# Editing a minibinder against a Helicobacter OB domain

A methionine at the very start of the target chain borders this binding site, alongside strands and loops that mix hydrophobic and charged side chains. The target is a transport-associated OB type 1 domain-containing protein from Helicobacter, possibly just one domain of it. The 89-residue binder meets it with two helices. All structures and binding effects here are computed, not measured.

Target sequence: MNQLIGEIVAIKEAEGIAFIKVQGEGFVLGVMTLRGGLGVGERVRASFKESDVMVAHKQSEKISARNKFLSPIFSITHNEVLARVKFEFCGGEISSLISYEACKELGIEVGEEFFWFVKSNEIILERLG

Starting binder: SELLEEILRVLYRLKQLERQGKERKKLFRKQMKKFRKIIKKAKKKGNPKKFRKYKNNMYLFMLVFFNQMEKLKDKYDEVKAKYKKLRRQ

Structure prediction before any mutation:
């Protein structure tokens, strides 16, 4: 599971639902969750599955996902069905699990930049202290 | 030892994830009570716009809750698997 650390910098609430912005070193994440329990200024760990990370060409700009980042790929491992693609991201790494067919169709290659993205409802937050 | 310290950190994390889950269930019950009260009142007073609005709001809230609880459970299970692996060492 992918993990990113940051600080809550904004919360927008309506009818028990919250959209939270988490500021890390070099990124901002949007997270859709329940209202309550977390406040601005708190340090959090944001977690999301590798299988919830999608990959797109850098020309694919009109996507509804609120968390979209352009990053270089440094590792691709695969079998005949599945590919694990690793991105260098803000001093750490992000992994995506996609079909090998999609990997081939997109022309995914080590050293090239691709968008990776994750929907705000796929992320959970843990308070760090 | 370093291993013991890591086991304790993972146990603490499991306890925090459990507390987060219980807190979210409490928030869910509280908000559902609010929704049901508003919806019942709107039906009694014959306010179909307000009735529909809050039925929709309640539905969206439930979707967010169940999705977040599913993600929280998945994370808990991952951390628990890490704990079990550490205990074997």
């Amino acid at each position: 599971m992918n993990q990113l650390i940051g600080e809550i910098v904004a919360i927008k609430e309506a009818e028990g639902i919250a959209f939270i912005k988490v500021q890390g070193e070099g990124f901002v994440l949007g997270v859709m969750t329940l209202r309550g329990g977390l406040g601005v200024g708190e340090r959090v760990r944001a977690s999301f599955k590798e299988s919830d990370v999608m990959v797109a060409h850098k020309q694919s700009e009109k996507i509804s996902a609120r968390n979209k980042f352009l990053s270089p790929i440094f590792s691709i491992t695969h079998n005949e069905v599945l590919a694990r693609v690793k991105f260098e991201f803000c001093g750490g790494e992000i992994s995506s699990l996609i079909s090998y067919e999609a990997c081939k169709e997109l022309g995914i290659e080590v050293g090239e930049e691709f968008f990776w993205f994750v929907k705000s409802n796929e992320i959970i937050l843990e308070r760090l202290g | 030892s370093e291993l013991l310290e890591e086991i304790l950190r993972v146990l603490y994390r499991l306890k925090q994830l459990e507390r987060q889950g219980k807190e979210r269930k409490k928030l869910f019950r509280k908000q559902m009570k609010k929704f049901r009260k508003i919806i019942k009142k709107a039906k009694k007073k014959g306010n179909p716009k307000k009735f529909r609005k809050y039925k929709n709001n309640m539905y969206l809230f439930m979707l967010v809750f169940f999705n977040q609880m599913e993600k929280l459970k998945d994370k808990y299970d991952e951390v628990k698997a890490k704990y079990k692996k550490l205990r074997r060492q």

Every edit is in the binder, and each candidate is compared with the working design, the best one so far.

## 1. K71Y

Does K71Y give better affinity than the starting design has?

Prediction: No, poorer affinity. On helix 2, K71 forms salt bridges with target D52 and E122. Tyrosine packs against target M1, S47 and I124, but apparently this cannot make up for the missing charge.

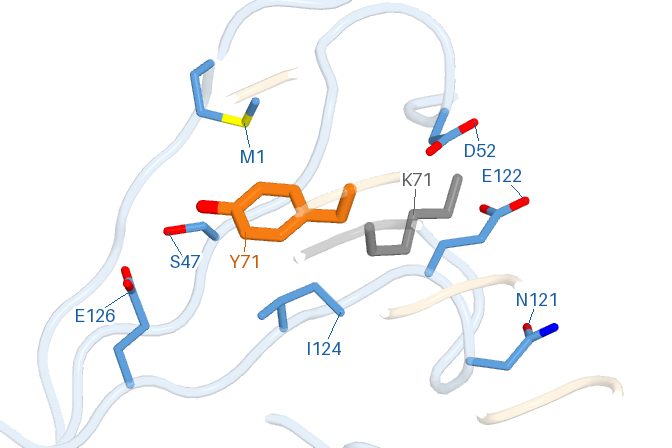
K71Y near target D52, E122 and I124, with the old side chain gray, the new one orange and target residues blue. Dashes in these pictures mark polar contacts in a single prediction; the text counts only contacts that most of the models share.

## 2. K71E

True or false: K71E costs the binder some of its binding.

Prediction: True, binding is lost. Glutamate still rests against target E122 and I124, but it gives up the salt bridges and puts a negative charge beside target D52, where repulsion is likely.

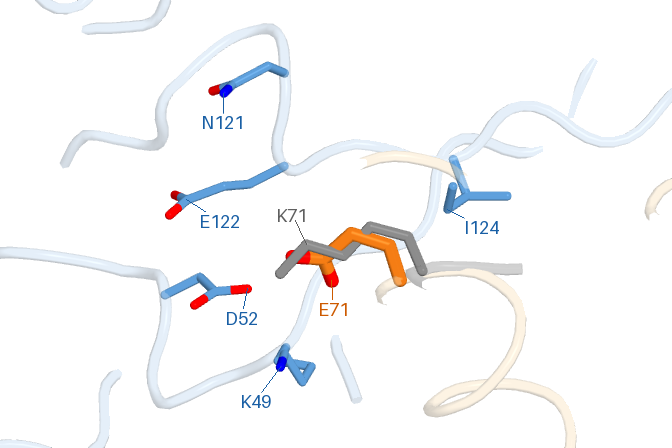
K71E with target K49, D52, E122 and I124.

## 3. E23K

What does E23K do to target engagement?

Prediction: Probably no change. E23, on helix 1, only grazes target G37. Lysine sits near the like charge of target R127, at no evident cost in this peripheral spot.

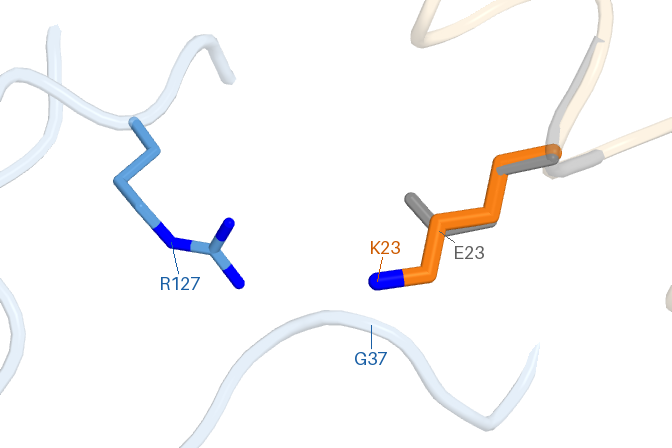
E23K with target G37 and R127.

## 4. E78W

True or false: the E78W variant binds less tightly than the working design.

Prediction: False; it binds more tightly. E78, on helix 2, hydrogen-bonds to the backbone of target M1. Tryptophan instead lies against target M1 and Q3, and its broad ring plausibly buries more surface. Binder K75 also gains a hydrogen bond to target S47. E78W joins the working design.

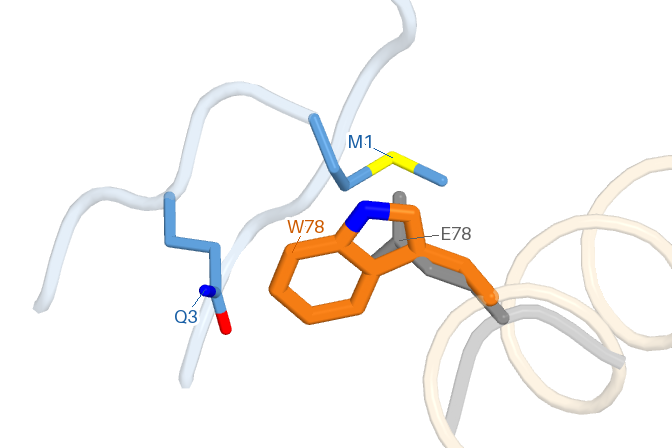
E78W with target M1 and Q3.

## 5. D74N

Is D74N affinity-enhancing, affinity-reducing or neutral?

Prediction: Neutral. D74, on helix 2, forms a salt bridge with target K49, whereas asparagine only brushes target K49 and M1. This ion pair seems dispensable.

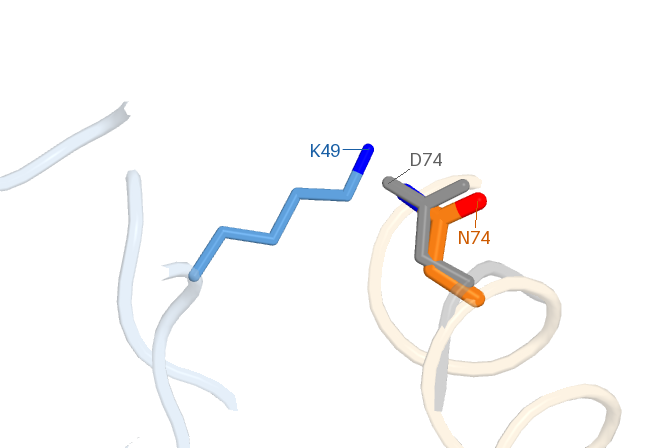
D74N with target K49.

## 6. E23D

Which way does affinity move with E23D?

Prediction: Nowhere; it stays put. Neither glutamate nor the shorter aspartate keeps a lasting contact with the target here.

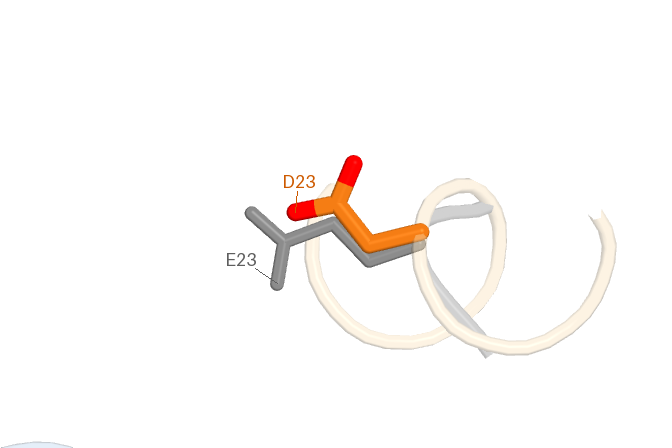
E23D, with no target residue close enough to draw.

## 7. R24A

Does R24A improve on the working design's affinity?

Prediction: Yes, better affinity. On helix 1, R24 leans on target L34, which alanine hardly reaches. Removing a bulky charge from beside a hydrophobic residue may help, and binder Y54 gains a hydrogen bond to target E15, but the contacts leave the cause uncertain. R24A is carried forward.

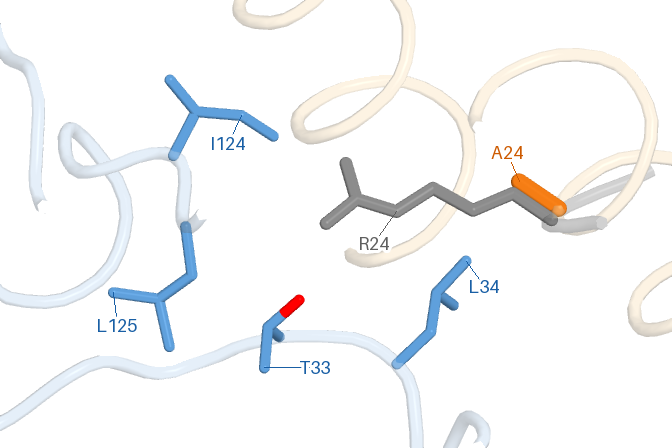
R24A with target T33, L34, I124 and L125.

## 8. N57H

True or false: N57H sacrifices some binding.

Prediction: False; binding is retained. N57, on helix 2, packs against target E15. Histidine adds a hydrogen bond to it while binder Y54 loses its hold on the same glutamate, perhaps an even trade.

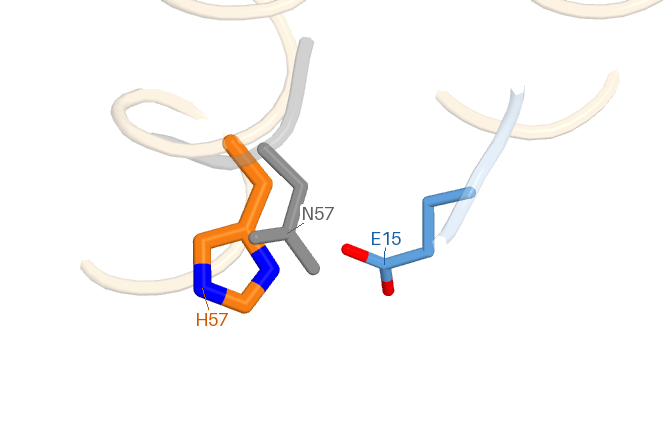
N57H with target E15.

## 9. N67T

What follows for target engagement from N67T?

Prediction: Probably no change. On helix 2, threonine replaces a hydrogen bond to the backbone of target N121 with simple packing. Binder Y54 lets go of target E15, and binder K71 loses its salt bridge to target E122, without a clear penalty.

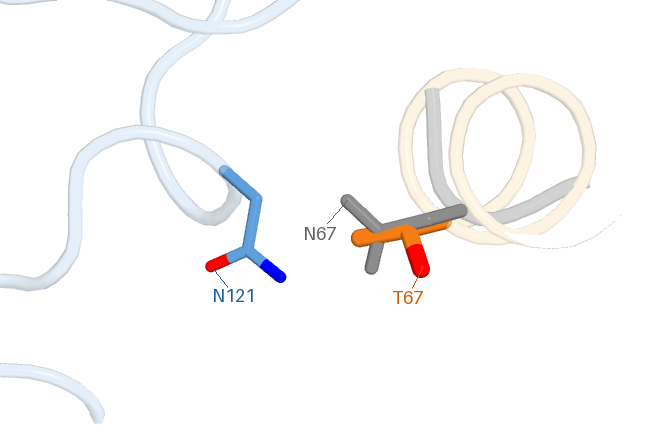
N67T with target N121.

## 10. Q31R

True or false: the Q31R variant binds less tightly than the working design.

Prediction: False; binding is roughly equal. Q31, on helix 1, rests on target G16. Arginine only skims that loop and forms no salt bridge with target E15.

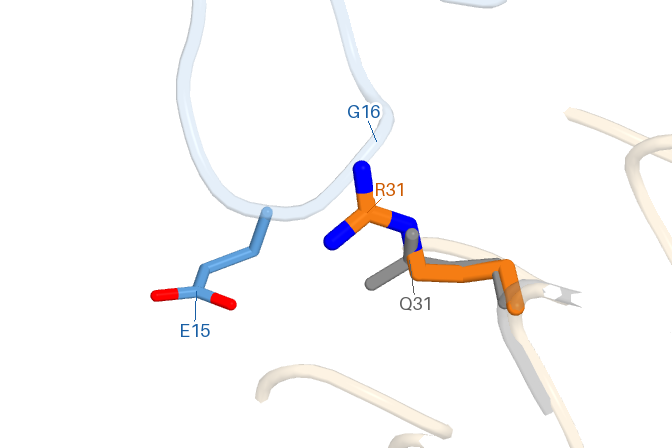
Q31R with target E15 and G16.

## 11. Q68R

Does Q68R count as affinity-enhancing, affinity-reducing or neutral?

Prediction: Affinity-reducing. Q68, on helix 2, hydrogen-bonds to target T33 and the backbones of target M32 and I123. Arginine keeps the I123 bond but loses the others, bonding instead to the target N121 backbone, which binder N67 releases. Glutamine's shorter amide, both donor and acceptor, seems to fit better.

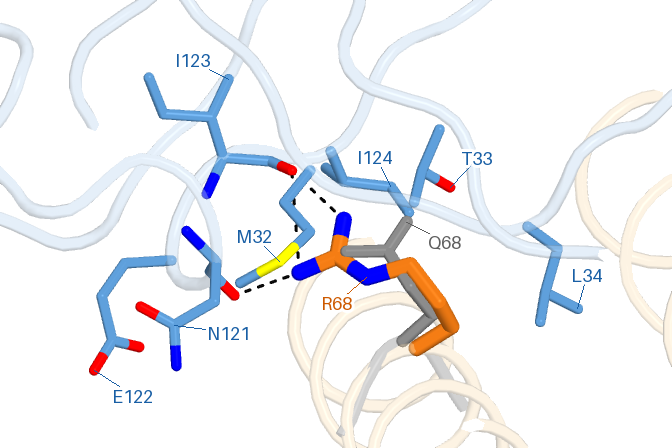
Q68R with target M32, T33, N121 and I123.

## 12. L17Y

In which direction does L17Y shift affinity?

Prediction: Neither; it holds steady. L17, on helix 1, packs against target E126, and tyrosine adds a hydrogen bond there. Any benefit may be offset as binder R13 loses its packing on target R45 and binder Y54 leaves target E15.

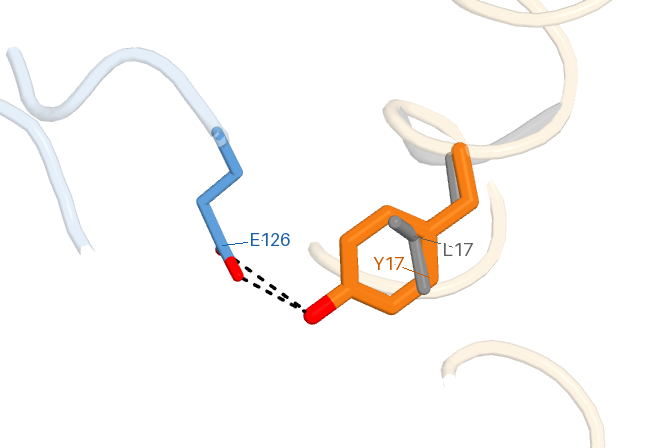
L17Y with target E126.

## 13. L72G

Does L72G give better affinity than the working design has?

Prediction: No, far poorer affinity. L72, on helix 2, packs against target I124. With glycine, the binder cannot be placed reliably on the target, so new contacts are unknown. Glycine removes a hydrophobic side chain and tends to destabilize helices; either could matter.

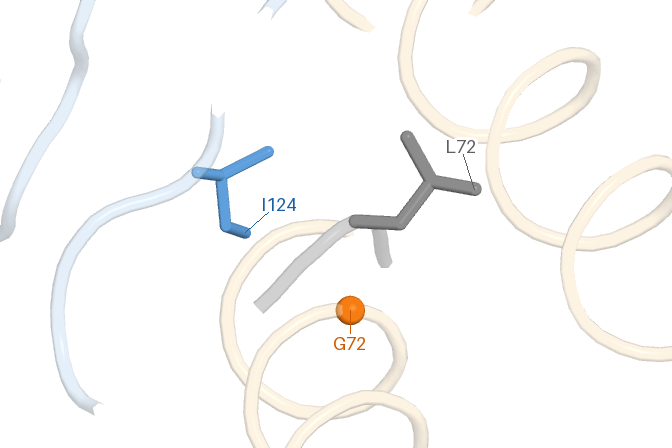
L72G with target I124.

## 14. L72Y

True or false: L72Y gives up some binding.

Prediction: True, binding is lost. Tyrosine keeps the contact with target I124 and adds a hydrogen bond to the target L125 backbone, while binder Y54 loses target E15. Taken with the glycine result, this suggests that leucine's size and shape suit the spot.

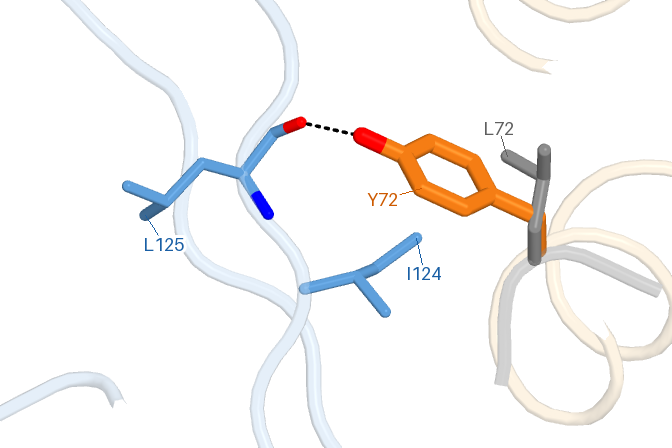
L72Y with target I124 and L125.

## 15. K71V

How does K71V affect target engagement?

Prediction: Probably weaker engagement. Valine packs against target E122 and I124 but cannot form lysine's salt bridges with target D52 and E122. Aromatic, acidic and aliphatic replacements all fall short, pointing to a need for positive charge.

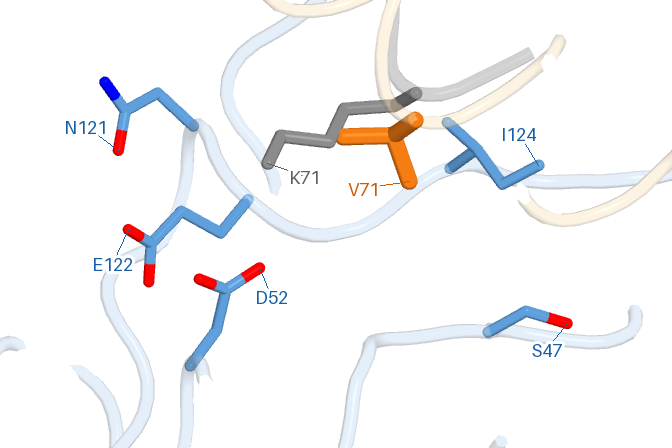
K71V with target D52, E122 and I124.

## 16. K75L

True or false: the K75L variant binds less tightly than the working design.

Prediction: False; it binds more tightly. K75, on helix 2, hydrogen-bonds to target Q3 and S47 and pairs with target E126. Leucine drops these polar links and nestles against target M1, S47, I124 and E126. It probably covers this partly hydrophobic patch without the cost of shedding water from a charge. K75L is kept, although binder Y54 loses target E15.

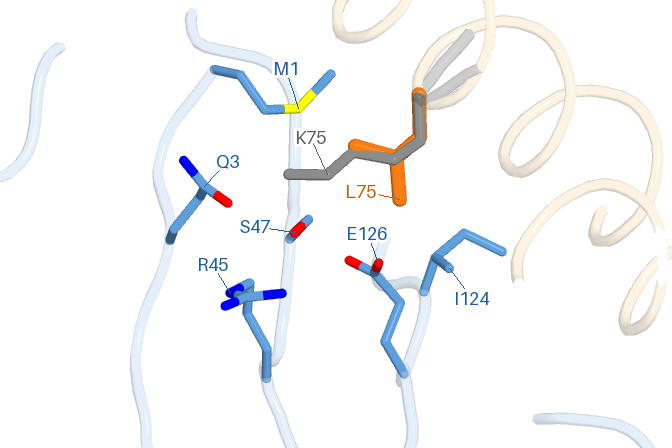
K75L with target M1, Q3, S47, I124 and E126.

## 17. L60M

Is L60M affinity-enhancing, affinity-reducing or neutral?

Prediction: Neutral. L60, on helix 2, scarcely reaches target I17, and the more flexible methionine does no better.

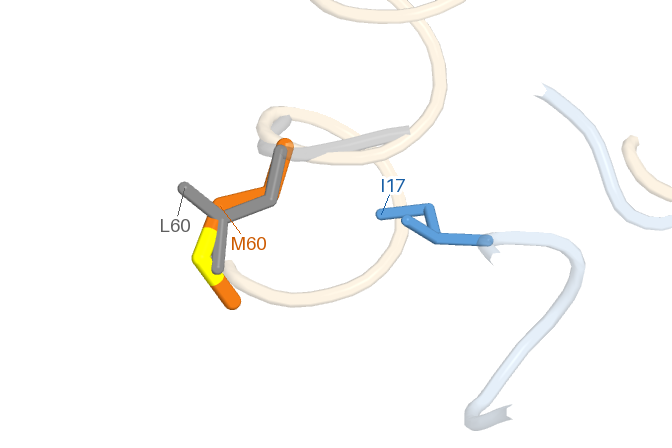
L60M with target I17.

## 18. R13Q

Which way does R13Q move affinity?

Prediction: Nowhere; it stays put. R13, on helix 1, hydrogen-bonds to target Q3 and forms a salt bridge with target E126, but also presses against the positive target R45. Glutamine makes only a hydrogen bond to E126, so lost attraction and relieved repulsion may cancel.

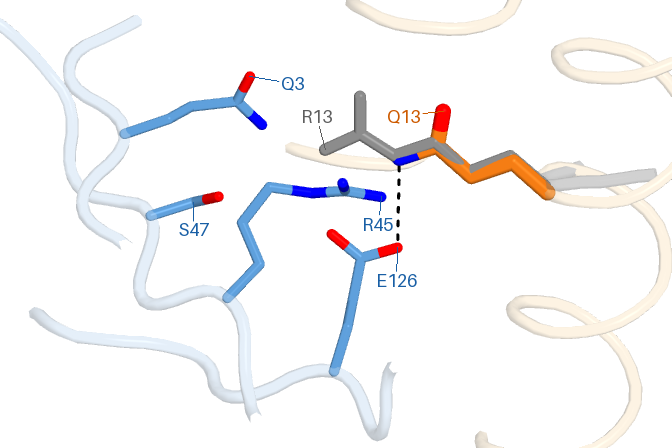
R13Q with target Q3, R45 and E126.

## 19. L60F

Does L60F raise affinity above that of the working design?

Prediction: No, about equal affinity. Like leucine, the larger phenylalanine makes only glancing contact with target I17. Binder L27 gains packing on target L34, with no clear benefit.

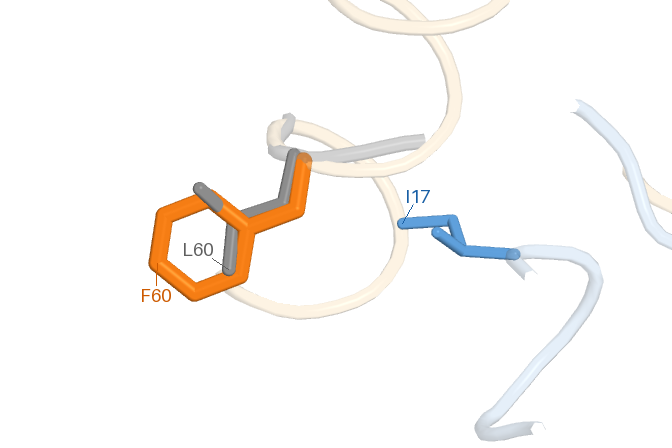
L60F with target I17.

## The final design

The best design carries R24A/K75L/E78W. It is predicted to bind far better than the starting binder, and its interface is modelled with confidence.

Final binder: SELLEEILRVLYRLKQLERQGKEAKKLFRKQMKKFRKIIKKAKKKGNPKKFRKYKNNMYLFMLVFFNQMEKLKDLYDWVKAKYKKLRRQ

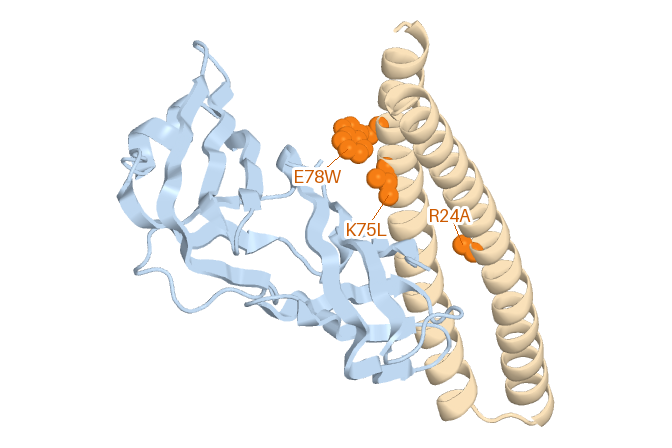
The final complex, with the target pale blue, the binder pale orange and the side chains that differ from the start as orange spheres.

## What this target wants

The predictions favor an interface carried mainly by binder helix 2. They favor glutamine at 68 for hydrogen bonds around target M32, T33 and I123, lysine at 71 facing target D52 and E122, and leucine at 72 against target I124. Near target M1, hydrophobic packing from leucine at 75 and tryptophan at 78 is preferred to the original charges. On helix 1, alanine does better than arginine at 24, beside target L34. Binder F61, V64 and F65 cover the hydrophobic patch of target I17 and L34, though no edit tests them.

Binder positions 13, 17, 23, 31, 57, 60, 67 and 74 tolerate the substitutions tried, and an extra hydrogen bond alone does not ensure a predicted gain. The changes to avoid are removing the positive charge at 71, putting arginine at 68, and replacing leucine at 72 with tyrosine or, above all, glycine.